Student: The target is the bacterial molybdopterin synthase sulfur carrier subunit: MTAQVTIRYFASLRETAGVPSESFTTAAANARELYEQLSHRYGFKLEEKHLKLSINRSYQPFESTIKSGDEIAFIPPVSGG

The starting antibody Fv, numbered sequentially along its heavy (HC) and light (LC) chains, is: VH: EVQLVESGAEVKKPGSSVKVSCKASGDTSSHRKISWVRQAPGQGLEWMGGILSVDDKTNYAQKFQGRVTITADESTSTAYMELSSLRSEDTAVYYCARVYWGIADDEGGFDVMDVWGQGTTVTVSS VL: QSALTQPASVSGSLGQSVTISCTGSSSDLGGKNYFSWYQQHPGKAPNLMIYDTNRASGVSNRFSGSKSGNTASLTISGLQAEDEADYYCSSQTSDTKQVFGGGTKLTVL

Computed backbone of the complex, before any changes:
Amino acid sequence: MTAQVTIRYFASLRETAGVPSESFTTAAANARELYEQLSHRYGFKLEEKHLKLSINRSYQPFESTIKSGDEIAFIPPVSGG
Amino acid sequence: EVQLVESGAEVKKPGSSVKVSCKASGDTSSHRKISWVRQAPGQGLEWMGGILSVDDKTNYAQKFQGRVTITADESTSTAYMELSSLRSEDTAVYYCARVYWGIADDEGGFDVMDVWGQGTTVTVSS
Amino acid sequence: QSALTQPASVSGSLGQSVTISCTGSSSDLGGKNYFSWYQQHPGKAPNLMIYDTNRASGVSNRFSGSKSGNTASLTISGLQAEDEADYYCSSQTSDTKQVFGGGTKLTVL
Repeated sequence: MTAQVTIRYFASLRETAGVPSESFTTAAANARELYEQLSHRYGFKLEEKHLKLSINRSYQPFESTIKSGDEIAFIPPVSGG
Repeated sequence: EVQLVESGAEVKKPGSSVKVSCKASGDTSSHRKISWVRQAPGQGLEWMGGILSVDDKTNYAQKFQGRVTITADESTSTAYMELSSLRSEDTAVYYCARVYWGIADDEGGFDVMDVWGQGTTVTVSS
Repeated sequence: QSALTQPASVSGSLGQSVTISCTGSSSDLGGKNYFSWYQQHPGKAPNLMIYDTNRASGVSNRFSGSKSGNTASLTISGLQAEDEADYYCSSQTSDTKQVFGGGTKLTVL
């Protein structure tokens, strides 16, 4: 089963991805798998343990499931502003 | 829709402790990040600290470091704030608030407090 | 720590507009300039009105936020009696702590 989500990138993730956001279709079961897919796609250097996750503007653990229509943000550390 | 309901008013003696609860209802994810803010009579809002229950990380205002302990219980969707060594200056209304990641612009976002509890009055008198 | 400065009071007449300012220092905010605004009626909890320049859900379009450098402004147009309240700006410091301004009492004449 696939989901179509909106991914928003900030700070170093945005710089590496080259876009502020994108629509992305994925079969990832949860946000952890989604981040792994995106890390492979873009070459992200930040590990999950250094990130916060927001789904629909609410903080969530990385094992959270994702569904079509979700807005997903991977929030890097604020140092380096 | 999320609501935050705090425990009832308390009257305490100097030197004791108080523990205020903040229970989330409605949206089951609403208690993931909670801040505590107090307001003494006739005074402004004062942020005390907060907790991200995902990893149990806390952050405390320096003024309260060493006297405040904030915890969360995911199984009951409840956050707690405990303030020790109470003094008369701690008389205030204590609010809990859900912290929401506010996307400001294409460059970033920040924490905002979008849902507030009704407040718990704590009176410290001898 | 004096992180955010607001005027103690402002006033405006029914139907007019009023602007409340909030100024922080870049050293306290770590170069970030995102501000939020809260309305508080007497005896009630604060209510989120604006985050950065965005209106919170359900907030009237009579409320608008703007910023320039380290100064944020809340503008309330078409003043109504119910707008009489205390208004607080807030921001996040470089060490991820929250801070509030001292609050501004709005009187509607």

All structures and binding changes here are computed predictions, not measurements. What does HC D55W do?

Tutor: Predicted affinity decreases. HC Asp55 in CDR-H2 grazes target Lys52, whereas the tryptophan design has no reliable placement. A small acid probably suits that lysine better than a bulky ring. The starting design remains the parent.

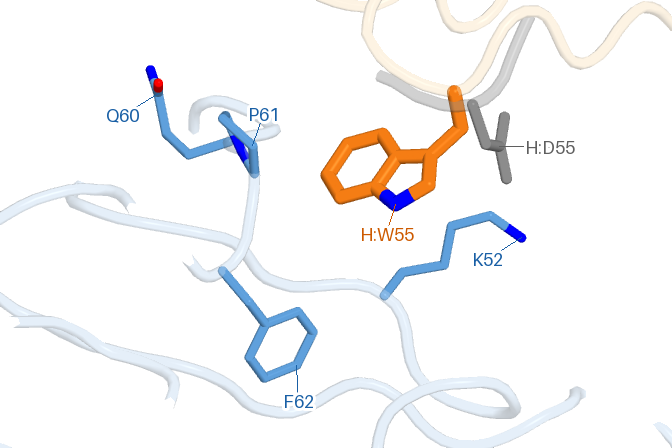
HC D55W overlaid on the parent's pose near target Lys52, Gln60, Pro61 and Phe62, with the old side chain gray, the new orange and target residues blue. Each close-up shows one of several predicted models, with close polar atoms joined by dashes; a bond that most other predictions lack is treated as absent in the text.

Student: What about HC L52I?

Tutor: Predicted binding is weaker, so leucine stays. HC Leu52 rests against target Lys52 and Tyr59, and with isoleucine the pose becomes uncertain. Both are hydrophobic, which suggests that the position of the branch matters.

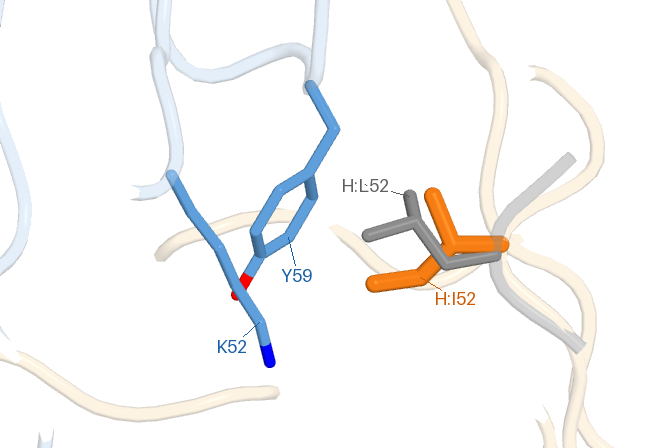
HC L52I beside target Lys52 and Tyr59.

Student: And LC T96A?

Tutor: It is predicted to be tolerated, but brings no gain and is not kept. LC Thr96 in CDR-L3 brushes target Val78, while alanine has no lasting contact. HC Asp106 also leaves target Pro20, so neither contact seems important.

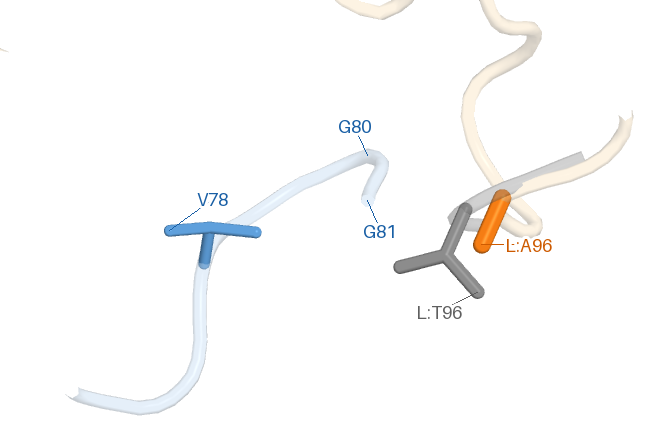
LC T96A near target Val78, Gly80 and Gly81.

Student: How does LC Y51Q fare?

Tutor: Predicted affinity is about the same, and the parent stands. Either side chain at this framework position only skims target Arg57, so the ring apparently adds little.

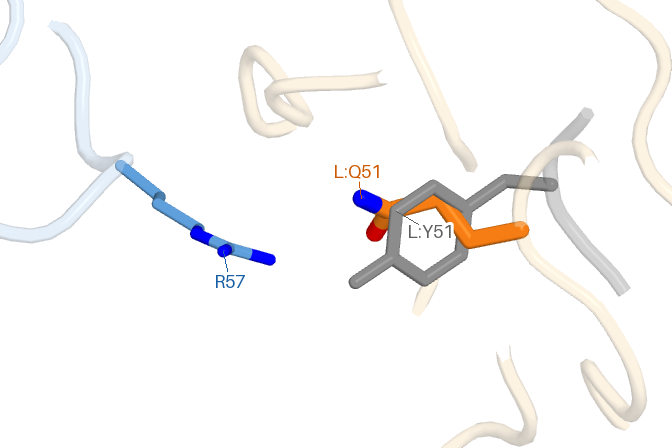
LC Y51Q beside target Arg57.

Student: What happens with HC E107G?

Tutor: Predicted affinity increases, and this design becomes the parent. HC Glu107 in CDR-H3 forms a salt bridge with target Arg14, whereas glycine only grazes target Phe10 and Arg14. HC Asp106 loses target Pro20, but HC Trp101 gains packing against target Phe10 and Arg57. Glycine may let the loop settle in a way that outweighs the lost charge pair.

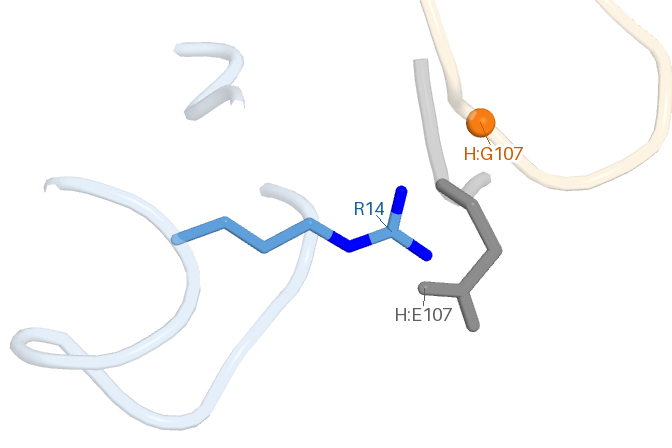
HC E107G near target Arg14, with the old binder overlaid on the new pose.

Student: And HC H31G?

Tutor: It is predicted to be advantageous and is carried forward. Neither residue at this CDR-H1 position holds a target contact. Nearby, HC Ser29 gains a backbone hydrogen bond to target Gln60 while HC Arg32 comes off target Tyr59, so the benefit may come from reshaping the loop.

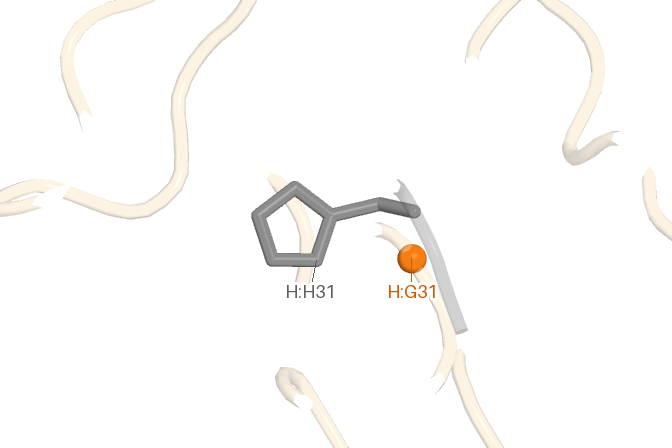
HC H31G, with no target residue close enough to draw.

Student: What does HC K33E do?

Tutor: Predicted binding is much weaker, so lysine stays. HC Lys33 lies against target Tyr59, and the glutamate design has no dependable pose. Lysine's long chain and positive charge can both suit an aromatic ring, and a shorter acid probably cannot substitute.

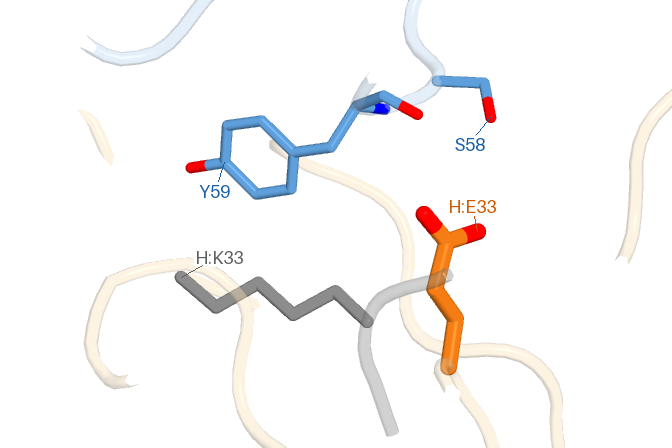
HC K33E beside target Ser58 and Tyr59.

Student: How about LC T96D?

Tutor: Predicted affinity is essentially unchanged, and the edit is left out. In this parent LC Thr96 brushes target Ser79, while aspartate packs against target Val78. Together with the alanine result, this suggests a permissive position.

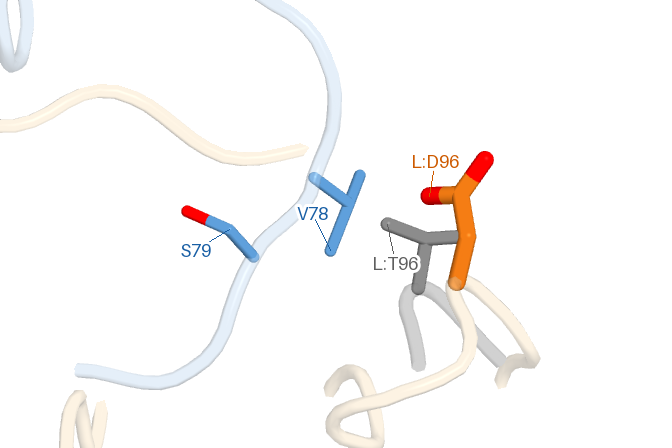
LC T96D near target Val78 and Ser79.

Student: And HC D111N?

Tutor: It is predicted to be severely damaging and is dropped. HC Asp111 in CDR-H3 hydrogen-bonds to target Tyr59, and with asparagine the complex is no longer placed with confidence. The two are similar in size, so the charged carboxylate, a stronger hydrogen-bond acceptor, is probably what counts.

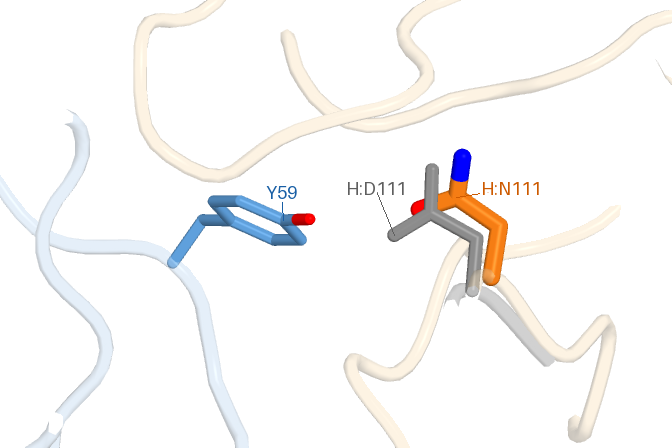
HC D111N overlaid on the parent's pose beside target Tyr59.

Student: What comes of HC L52K?

Tutor: Predicted affinity decreases sharply, and the parent stands. Leucine's packing against target Lys52 and Tyr59 gives way to an uncertain pose. Repulsion between lysines may contribute, but uncharged isoleucine also falls short, so leucine's shape seems to matter too.

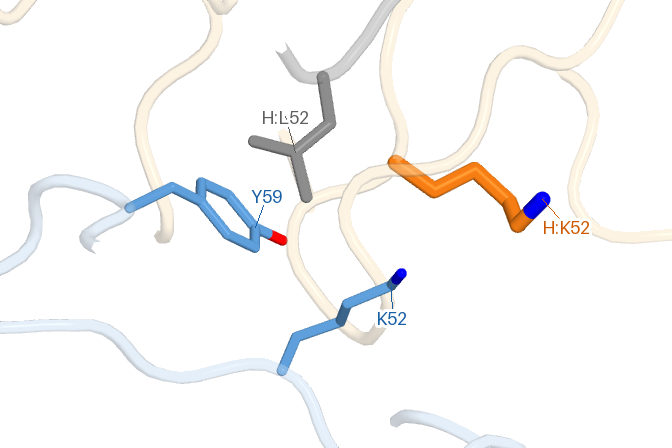
HC L52K overlaid on the parent's pose beside target Lys52 and Tyr59.

Student: What about HC S29W?

Tutor: Predicted binding is far weaker, so serine remains. HC Ser29 has a backbone hydrogen bond to target Gln60, while this design finds no convincing fit. Tryptophan's bulk may disturb the loop shape that bond requires.

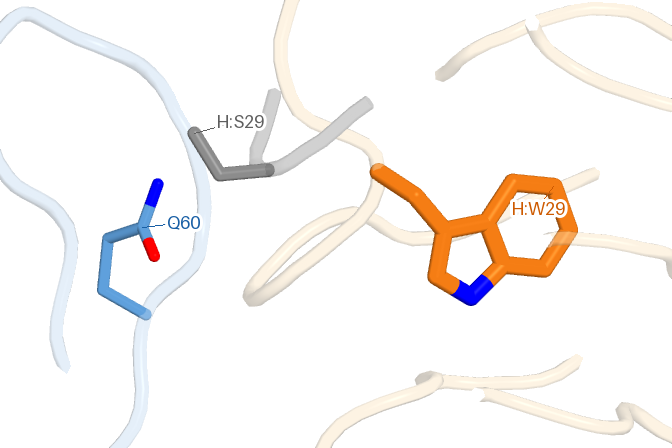
HC S29W overlaid on the parent's pose near target Gln60.

Student: And HC V99W?

Tutor: The edit is predicted to be highly damaging and is discarded. HC Val99 only just reaches target Tyr59, and tryptophan leaves the pose in doubt. A large ring plausibly crowds a tyrosine already surrounded by HC side chains.

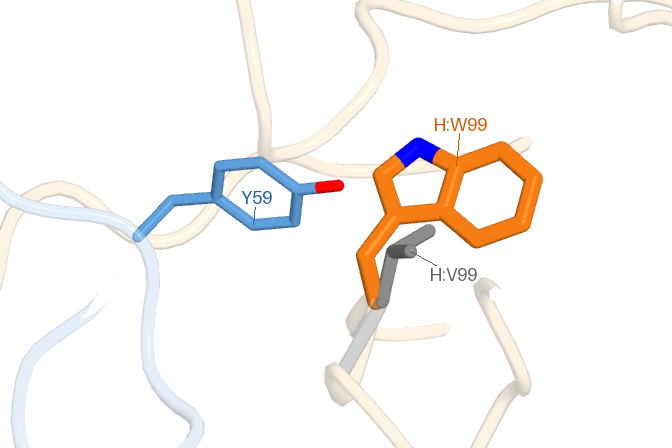
HC V99W overlaid on the parent's pose beside target Tyr59.

Student: How does HC G109Y fare?

Tutor: Predicted affinity decreases greatly, so glycine stays. HC Gly109 lightly touches target Phe10 and Ser79, and no trustworthy arrangement emerges with tyrosine. There may be no room for the ring, or CDR-H3 may need glycine's backbone freedom.

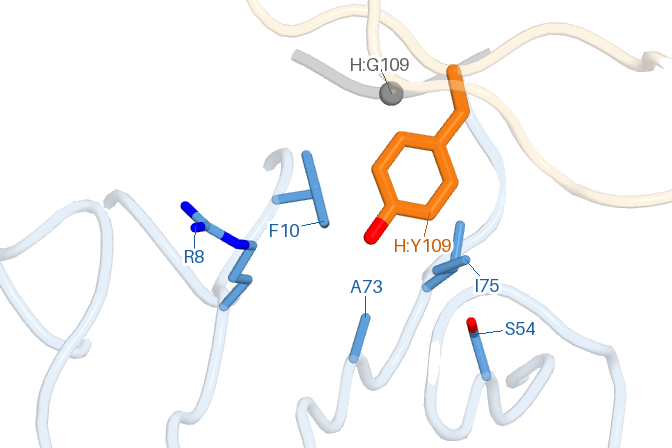
HC G109Y with target Arg8, Phe10, Ser54, Ala73 and Ile75.

Student: What does LC Y34F do?

Tutor: Predicted binding is weaker, and the parent is retained. The edit removes a hydroxyl from CDR-L1, but neither residue consistently touches the target, so the contacts do not explain the result.

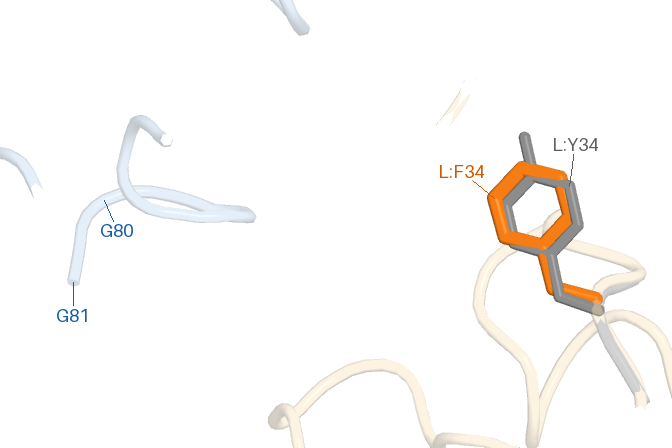
LC Y34F with target Gly80 and Gly81.

Student: And HC Y100V?

Tutor: Predicted binding is stronger, making this design the parent. HC Tyr100 both packs against and hydrogen-bonds to target Arg57, and valine keeps only the packing. HC Arg32 regains target Tyr59, while HC Trp101 loses packing with target Ser54 and Arg57, and HC Ile103 with target Arg57. The smaller residue may ease the loop's fit, though these contacts give no clear reason for the gain.

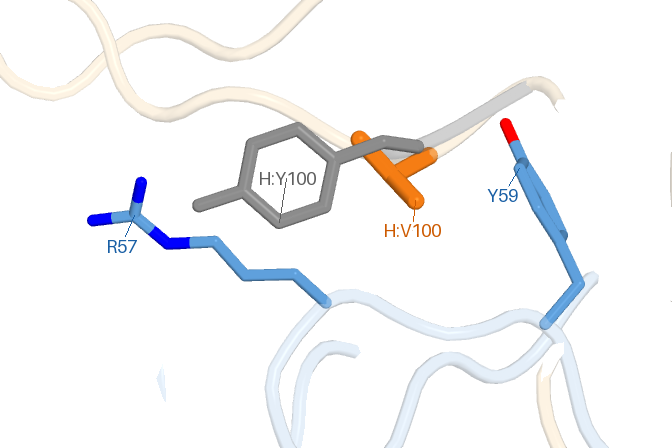
HC Y100V beside target Arg57 and Tyr59.

Student: What happens with HC K57T?

Tutor: Predicted affinity increases, and the edit is kept. HC Lys57 in CDR-H2 puts a positive charge close to target Lys52, whereas threonine hydrogen-bonds to it. Trading repulsion for a polar partner probably explains the gain, even though HC Arg32 loses target Tyr59 again.

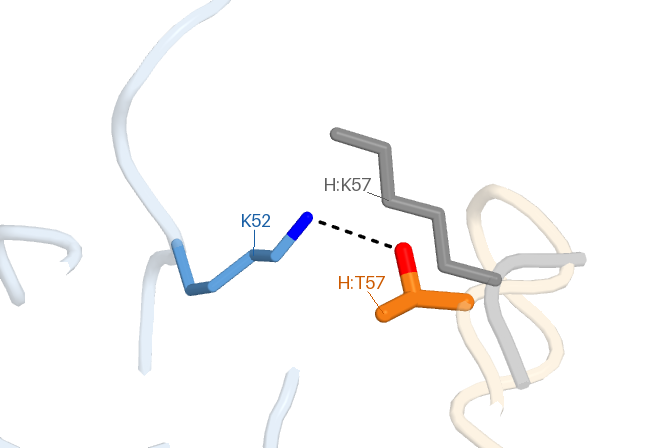
HC K57T beside target Lys52.

Student: Which design is best overall?

Tutor: HC H31G+K57T+Y100V+E107G, with a confidently modelled interface and much stronger predicted binding than the start: VH: EVQLVESGAEVKKPGSSVKVSCKASGDTSSGRKISWVRQAPGQGLEWMGGILSVDDTTNYAQKFQGRVTITADESTSTAYMELSSLRSEDTAVYYCARVVWGIADDGGGFDVMDVWGQGTTVTVSS VL: QSALTQPASVSGSLGQSVTISCTGSSSDLGGKNYFSWYQQHPGKAPNLMIYDTNRASGVSNRFSGSKSGNTASLTISGLQAEDEADYYCSSQTSDTKQVFGGGTKLTVL

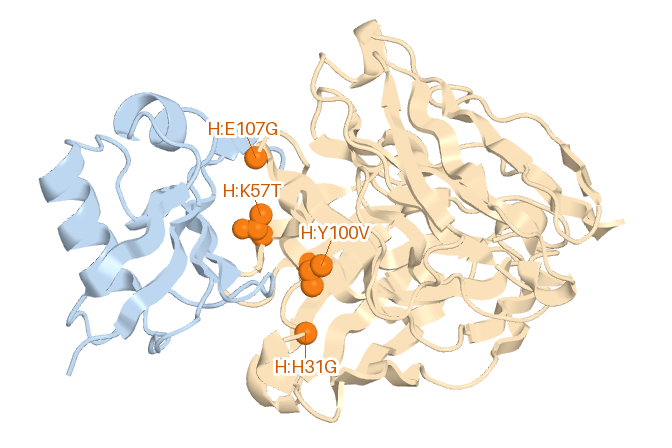
The final complex, with the target pale blue, the binder pale orange and side chains that differ from the start as orange spheres.

Student: What does this target want from a binder?

Tutor: The predictions favor a heavy-chain interface built around target Tyr59, with lysine at HC 33, leucine at HC 52 and a hydrogen-bonding aspartate at HC 111. Near target Lys52 they favor acidic or small polar partners: HC Asp55 makes a salt bridge in the final design, and HC Thr57 a hydrogen bond.

CDR-H3 supplies hydrophobic packing. HC Val100 meets target Arg57, HC Ile103 meets target Arg8 and Phe10, and HC Trp101 covers target Phe10, Tyr59, Ile75 and Ser79 while pairing backbones with target Arg57. HC Ser29, Arg32 and Val54 hold the patch at target Gln60 and Pro61, and HC Asp106 has a backbone hydrogen bond to target Arg14. Of these positions, only HC 29 and 100 are tested by edits.

The predictions also favor glycine at HC 31, 107 and 109. They disfavor large aromatics at HC 29, 55, 99 and 109, positive charge beside target Lys52, charge reversal at HC 33, and even the conservative edits HC L52I, HC D111N and LC Y34F.